User: The target is a LuxR C-terminal-related transcriptional regulator from a Pseudomonadota bacterium.

Target sequence: MPTETTQTHQGQGPNPGKELIENTTPNCRPNRHKPQAAASVKVTPREQEILSMVAKGQTSKMMGEHLGLSIRTIERHRANLLKKFSQKNSIALIQTALRHGLL

Starting nanobody, numbered sequentially: EVQLQESGGGLVQAGGSLRLSCAASGSISSAKLLGWYRQAPGKQREVVAVITKGGNTLYVDSVKGRFTISRDNAKNTVYLQMNSLKPEDTAVYYCNVQWYSGGYREEWGKGTLVTVSS

Backbone model:
């Protein structure tokens, strides 16, 4: 049975289960945030907690008080999140997290 | 199709204040992220501040405590209050609105020039 008639597939994969995503390009074109790719980036529960607090605009001090962690430990988690998502700052991190459905 | 128009830019001395407005031609209430970006001469465009649909605000470090972003969904307008301006804030400022429901969409304004003299 023919099933390849669909269209309006932004990415380009005829693979329905595969087009979920590929990692992105270098960050030289910030206005190129294209499709909601099926992200392969996985976050731990602690990383998700930190990410949500970043999205609320909380400082590392406030996050440390909420989580019972030092400011230094929070800043290390934030730096690791930036590296994991290949982003330069918290706003870019939040934009990418929105695209991956994490926020 | 929503169009964005910035206003409120101009020439101001260091230490002064300006308020930028970004008027949208249609509803922005469903937008997930609204923000202000700037591009200084010879530099790449960079984010300055964003506000989420839930009202949370985030700022780059260089403007924290000096700039305040806000939104008025009833007026379809986003604001940037800029206080304690420095010459380093000289740039063209752009408004941006992003939607994520139903696929990613974004709109940019035309920009408004802010010049901060020493």
């Amino acid at each position: 049975m023919p099933t390849e008639t669909t269209q309006t597939h932004q990415g380009q994969g005829p693979n329905p289960g595969k087009e979920l995503i590929e990692n992105t390009t270098p960050n030289c074109r910030p206005n190129r945030h294209k499709p909601q790719a099926a992200a392969s980036v996985k976050v731990t529960p602690r990383e998700q907690e930190i990410l949500s607090m970043v999205a609320k605009g909380q400082t590392s001090k406030m996050m440390g008080e909420h989580l019972g962690l030092s400011i230094r430990t929070i800043e290390r988690h934030r730096a690791n999140l930036l590296k994991k998502f290949s982003q330069k700052n918290s706003i870019a991190l939040i934009q990418t997290a929105l695209r991956h459905g994490l926020l | 199709e929503v169009q964005l128009q910035e206003s409120g830019g101009g020439l101001v001395q260091a230490g002064g204040s300006l308020r930028l407005s970004c008027a949208a031609s249609g509803s922005i209430s469903s937008a997930k992220l609204l923000g202000w970006y700037r591009q200084a001469p010879g530099k790449q465009r960079e984010v300055v501040a964003v506000i989420t649909k839930g009202g949370n605000t985030l700022y780059v470090d260089s403007v924290k405590g000096r700039f305040t972003i806000s939104r008025d969904n009833a007026k379809n307008t986003v604001y940037l209050q800029m206080n304690s301006l420095k010459p380093e804030d000289t740039a063209v400022y752009y408004c941006n609105v992003q939607w994520y429901s139903g696929g990613y969409r974004e709109e940019w304004g035309k920009g408004t020039l802010v010049t901060v003299s020493s």

Reply: All structures and binding effects here are computational predictions, with no experimental measurement behind them.

User: The first variant combines N56->Y in CDR2 with Y100->L and S101->R in CDR3. The binder's N56 rests against target K56, Y100 lies on target L98 and R99, and S101 has no steady partner. What happens?

Reply: The combination is predicted to diminish binding, so the starting design stays. The variant has no reliable pose. Losing the ring at 100 may matter, but the three edits cannot be separated.

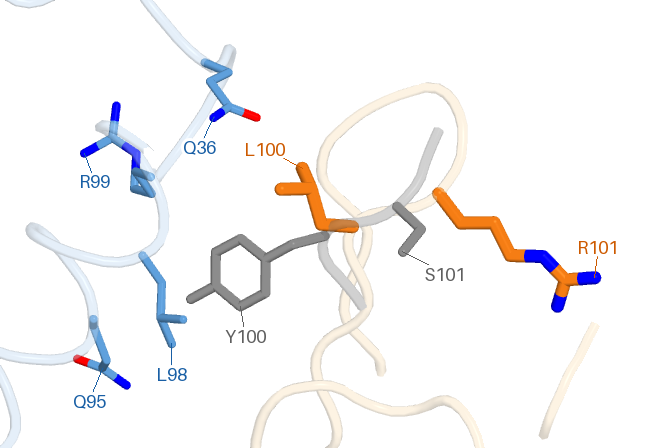
Y100->L and S101->R on the earlier pose near target Q95, L98 and R99, with old side chains gray, new ones orange and target residues blue. In every panel, a dashed line is a polar contact in that particular model; the text goes by what most predictions agree on, which may be fewer bonds.

User: What about Y104->F in CDR3, where the tyrosine only grazes target K34?

Reply: This edit is predicted to boost binding, giving the best design so far. The pose shifts and F104 settles against target R99. Without its hydroxyl, the ring may sit more comfortably along the arginine side chain.

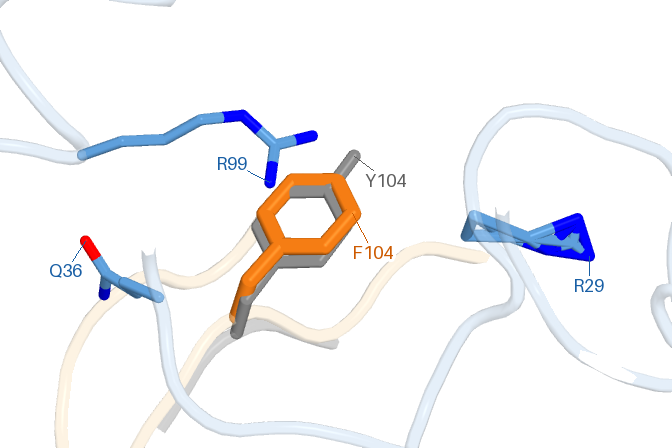
Y104->F near target R29, Q36 and R99, with the old binder laid onto the new pose.

User: With F104 kept, what does N56->V do? The asparagine lies against target K56.

Reply: The variant is less likely to bind, by the model, and is dropped. Its placement is uncertain. Valine branches close to the backbone and offers no polar group, which may make it a poor neighbor for the lysine.

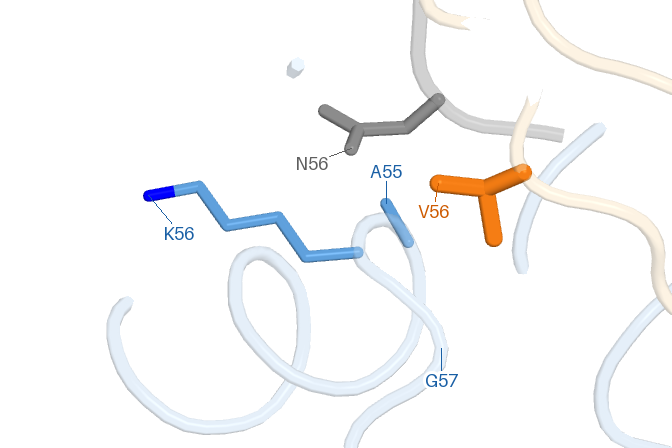
N56->V beside target A55, K56 and G57.

User: And N56->Y with Y100->R, changing the binder's contacts with target K56 and with L98 and R99?

Reply: Predicted binding diminishes, and the pair is set aside. No dependable pose emerges. An arginine at 100 could be repelled by target R99, though neither edit is isolated.

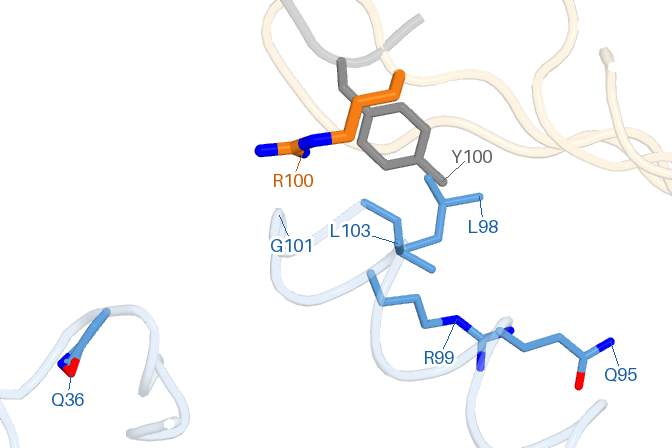
Y100->R near target Q95, L98 and R99.

User: Next come Y59->H in CDR2 and Y100->H. Y59 brushes target I91, while Y100 covers target L98 and R99.

Reply: By the model, this variant is far less likely to bind, so both tyrosines stay. It cannot be placed with confidence. The smaller, more polar histidine may cover L98 poorly, but the edit at 59 could also contribute.

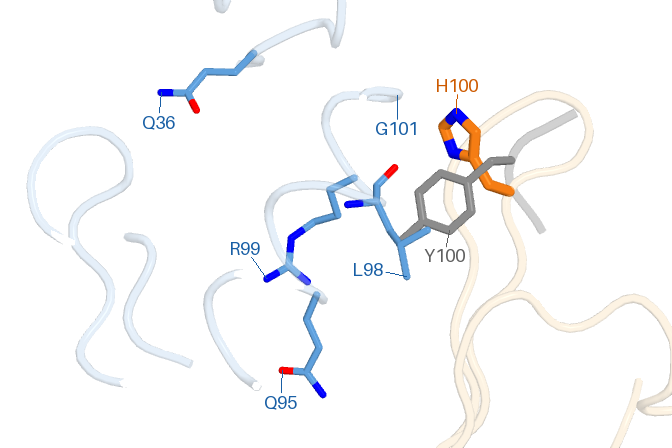
Y100->H near target Q95, L98 and R99.

User: How does F104->W fare, given that the phenylalanine rests on target R99?

Reply: It is predicted to diminish binding, and F104 remains. With no trustworthy pose, the reason is a guess: the larger double ring may not fit where phenylalanine does.

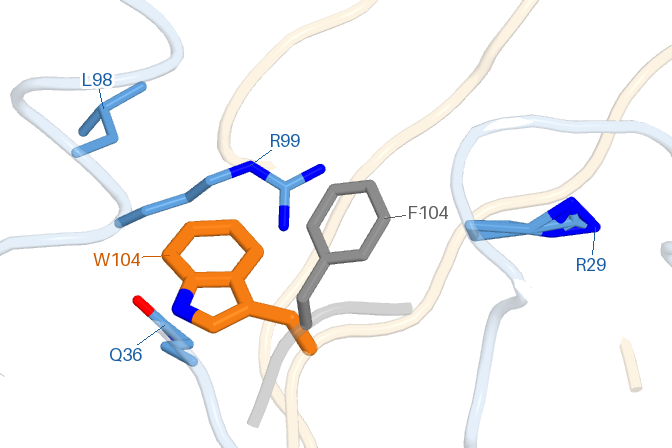
F104->W on the earlier pose, near target R29, L98 and R99.

User: In CDR1, the binder's K32 lightly touches target L98 and L103. What about K32->Q?

Reply: The variant is more likely to bind, by the model, and becomes the best design so far. The pose shifts, and Q32 has no steady contact, so no new interaction at 32 explains the gain. Removing a charge beside two leucines may help.

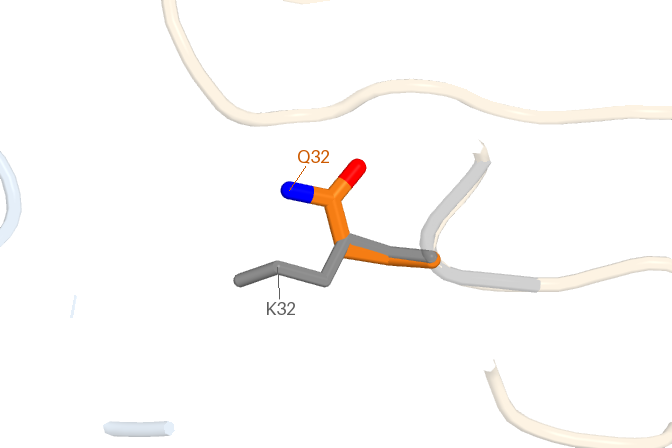
K32->Q with the old binder laid onto the new pose and no target residue close enough to draw.

User: With Q32 carried forward, consider F104->W plus R105->Y in CDR3. F104 lies on target R99, and R105 has no lasting contact.

Reply: The pair is predicted to diminish binding sharply and is discarded. The pose is unresolved. Tryptophan's bulk is again a suspect, while the share of R105->Y is unknown.

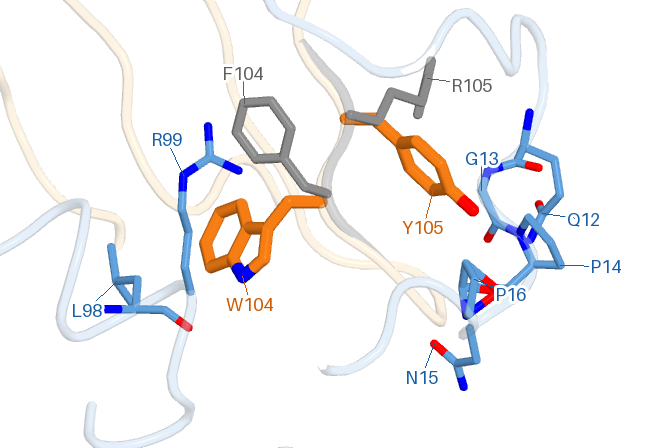
F104->W and R105->Y on the earlier pose, near target P14, L98 and R99.

User: What of F104->P with E106->K, also in CDR3? F104 meets target R99, and E106 has no regular partner.

Reply: This variant is much less likely to bind, by the model, and is not kept. The pose shifts, P104 makes no steady contact, and K106 brings a positive charge close to target R99. The binder's Q98 also loses its hydrogen bond to target Q95. Lost packing, repulsion and proline's constraint on the loop could all contribute.

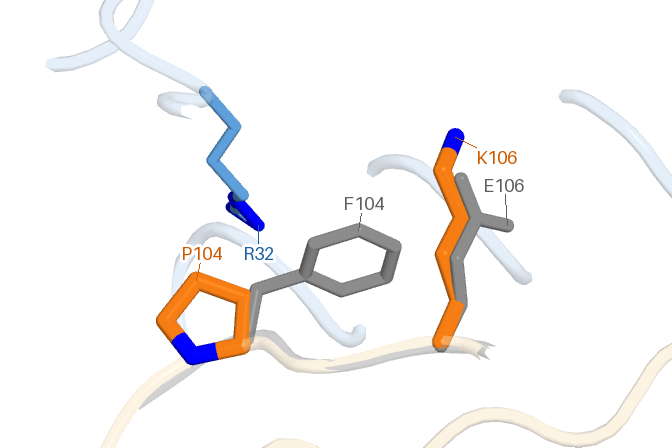
F104->P and E106->K near target R32, with the old binder laid onto the new pose.

User: And F104->W alone, now that Q32 is present? The old ring still sits against target R99.

Reply: Here it is predicted to diminish binding greatly, so F104 stays. Again no reliable pose is found. Tryptophan does poorly on both backgrounds, suggesting that being aromatic is not enough and size matters.

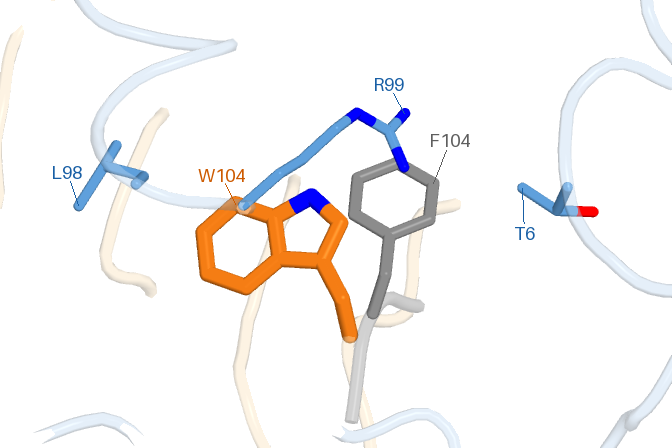
F104->W on the earlier pose, near target T6, L98 and R99.

User: The binder's V50, in CDR2, nestles against target I91. What follows from V50->F?

Reply: The variant is far less likely to bind, by the model, and valine is retained. There is no dependable placement. Both residues are hydrophobic, so the likely problem is too little room for a ring against I91.

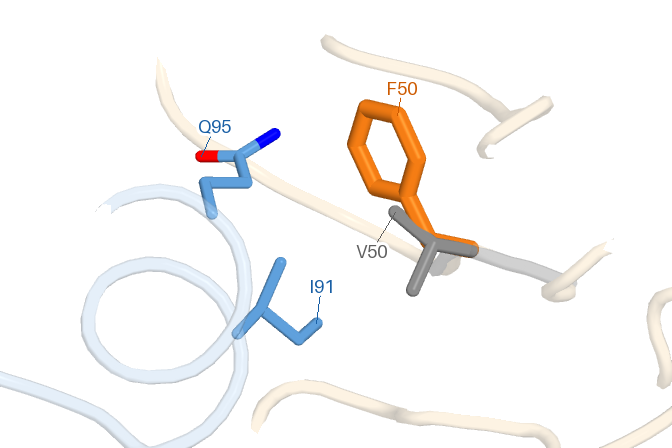
V50->F on the earlier pose, beside target I91 and Q95.

User: Now take N56->D with the CDR3 edits G102->Q and E106->Q. N56 touches target K56, and the other two have no steady contacts.

Reply: Together they are predicted to boost binding, making this the best design so far. The pose shifts and D56 lies against target K56, while neither glutamine finds a lasting partner. Aspartate's negative charge could suit the lysine, but this variant cannot assign credit to any one edit.

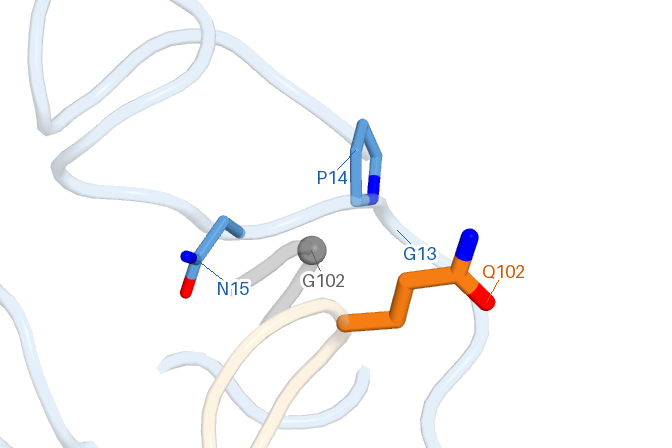
G102->Q near target G13, P14 and N15.

User: From that design, what about G54->E in CDR2, D56->Y and Q106->E? Of the old residues, only D56 has a steady contact, with target K56.

Reply: Predicted binding is about unchanged, so the best design so far stands. The pose is different, with Y56 against target K56 and neither glutamate in steady contact. The edits might each do little, or their effects might cancel.

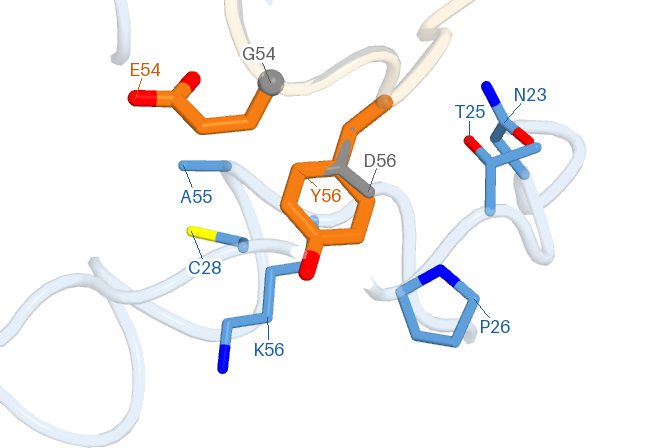
G54->E and D56->Y near target A55 and K56, with the old binder laid onto the new pose.

User: What does Q106->E do by itself? The glutamine has no consistent contact with the target.

Reply: It is predicted to diminish binding substantially, and Q106 stays. The variant has no convincing pose, and the contacts do not explain why. The result does suggest that E106->Q contributed to the earlier gain.

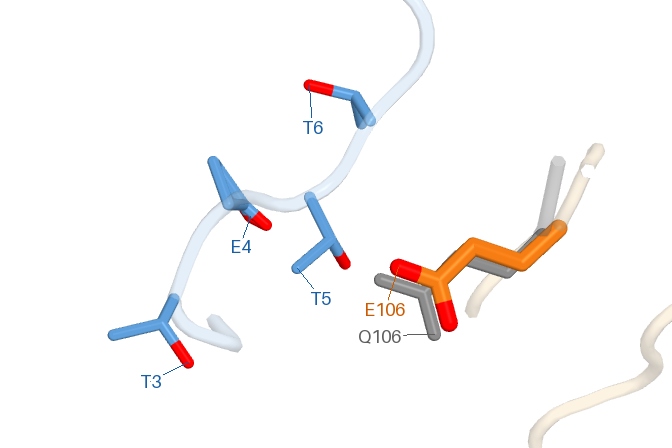
Q106->E on the earlier pose, near target T3, E4, T5 and T6.

User: How about L58->N in CDR2 with F104->I? L58 sits among target V54, A55, I91 and I94, and F104 rests on target R99.

Reply: By the model, the variant is much less likely to bind, and neither edit is kept. Its pose is uncertain. A polar asparagine probably suits that hydrophobic patch poorly, and isoleucine lacks a flat face for R99. Either or both could be responsible.

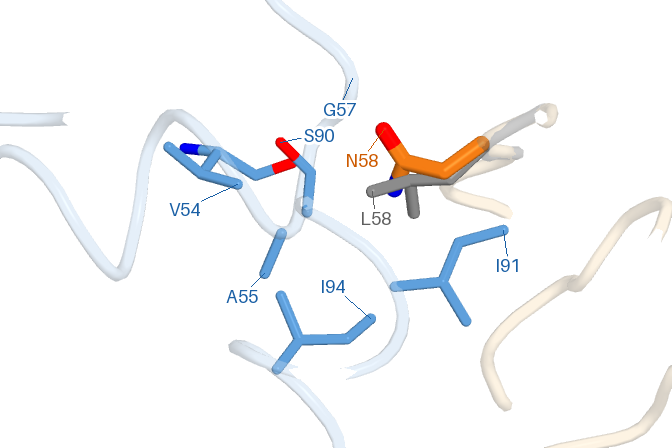
L58->N on the earlier pose, near target V54, A55, I91 and I94.

User: And G54->E with D56->Y, leaving Q106 in place? G54 has no steady partner, and D56 lies against target K56.

Reply: The pair is predicted to boost binding and gives the best design so far. In a different pose, Y56 rests on target K56, while E54 has no steady contact. Tyrosine may offer the lysine a broad surface with a polar tip, though neither edit is tested alone. Adding Q106->E to this pair gave no net change, consistent with glutamate at 106 cancelling the benefit.

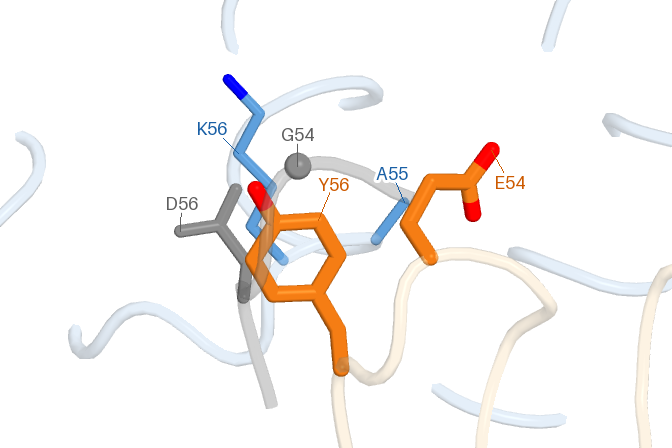
G54->E and D56->Y beside target A55 and K56.

User: Which design is best overall?

Reply: That last variant, which is far more likely to bind than the start, by the model, and has a confidently predicted interface. It carries K32->Q, G54->E, N56->Y, G102->Q, Y104->F and E106->Q.

Final sequence: EVQLQESGGGLVQAGGSLRLSCAASGSISSAQLLGWYRQAPGKQREVVAVITKEGYTLYVDSVKGRFTISRDNAKNTVYLQMNSLKPEDTAVYYCNVQWYSQGFRQEWGKGTLVTVSS

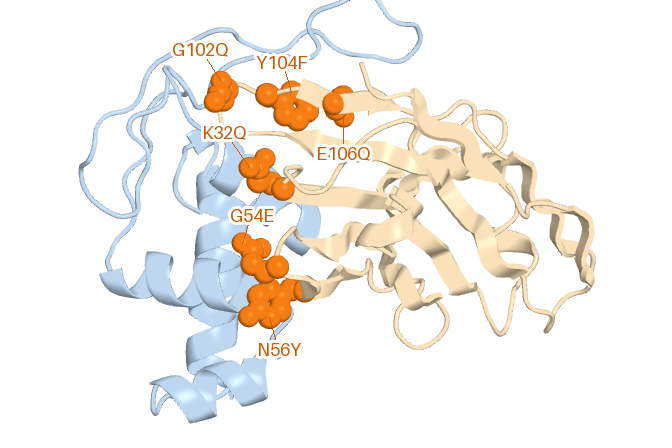
The final complex, with the target pale blue, the binder pale orange and side chains that differ from the start as orange spheres.

User: What does this target want from a binder?

Reply: The predictions favor a binder that covers the helical surface around target I91, Q95, L98 and R99. Aliphatic side chains at binder V47, V50 and L58 meet I91, with L58 also reaching target V54. Binder Y37 and Q98 supply hydrogen bonds to target Q95, and L33 lies against Q95 and L98. In the final pose, Q32 also touches target L98, and framework W108 meets target G17.

Single aromatic rings are favored near R99: phenylalanine at binder 104, and tyrosine at 100, which also covers L98, although 100 is never edited alone. Opposite target K56, binder 56 accommodates asparagine, aspartate or tyrosine, with tyrosine alongside E54 in the best design. Neutral glutamine is preferred at 32 and 106.

The predictions argue against extra bulk at 50 or 104, valine at 56 and glutamate at 106. On the weaker evidence of combined edits, they also discourage a polar residue at 58, loss of the ring at 104 and positive charge near target R99.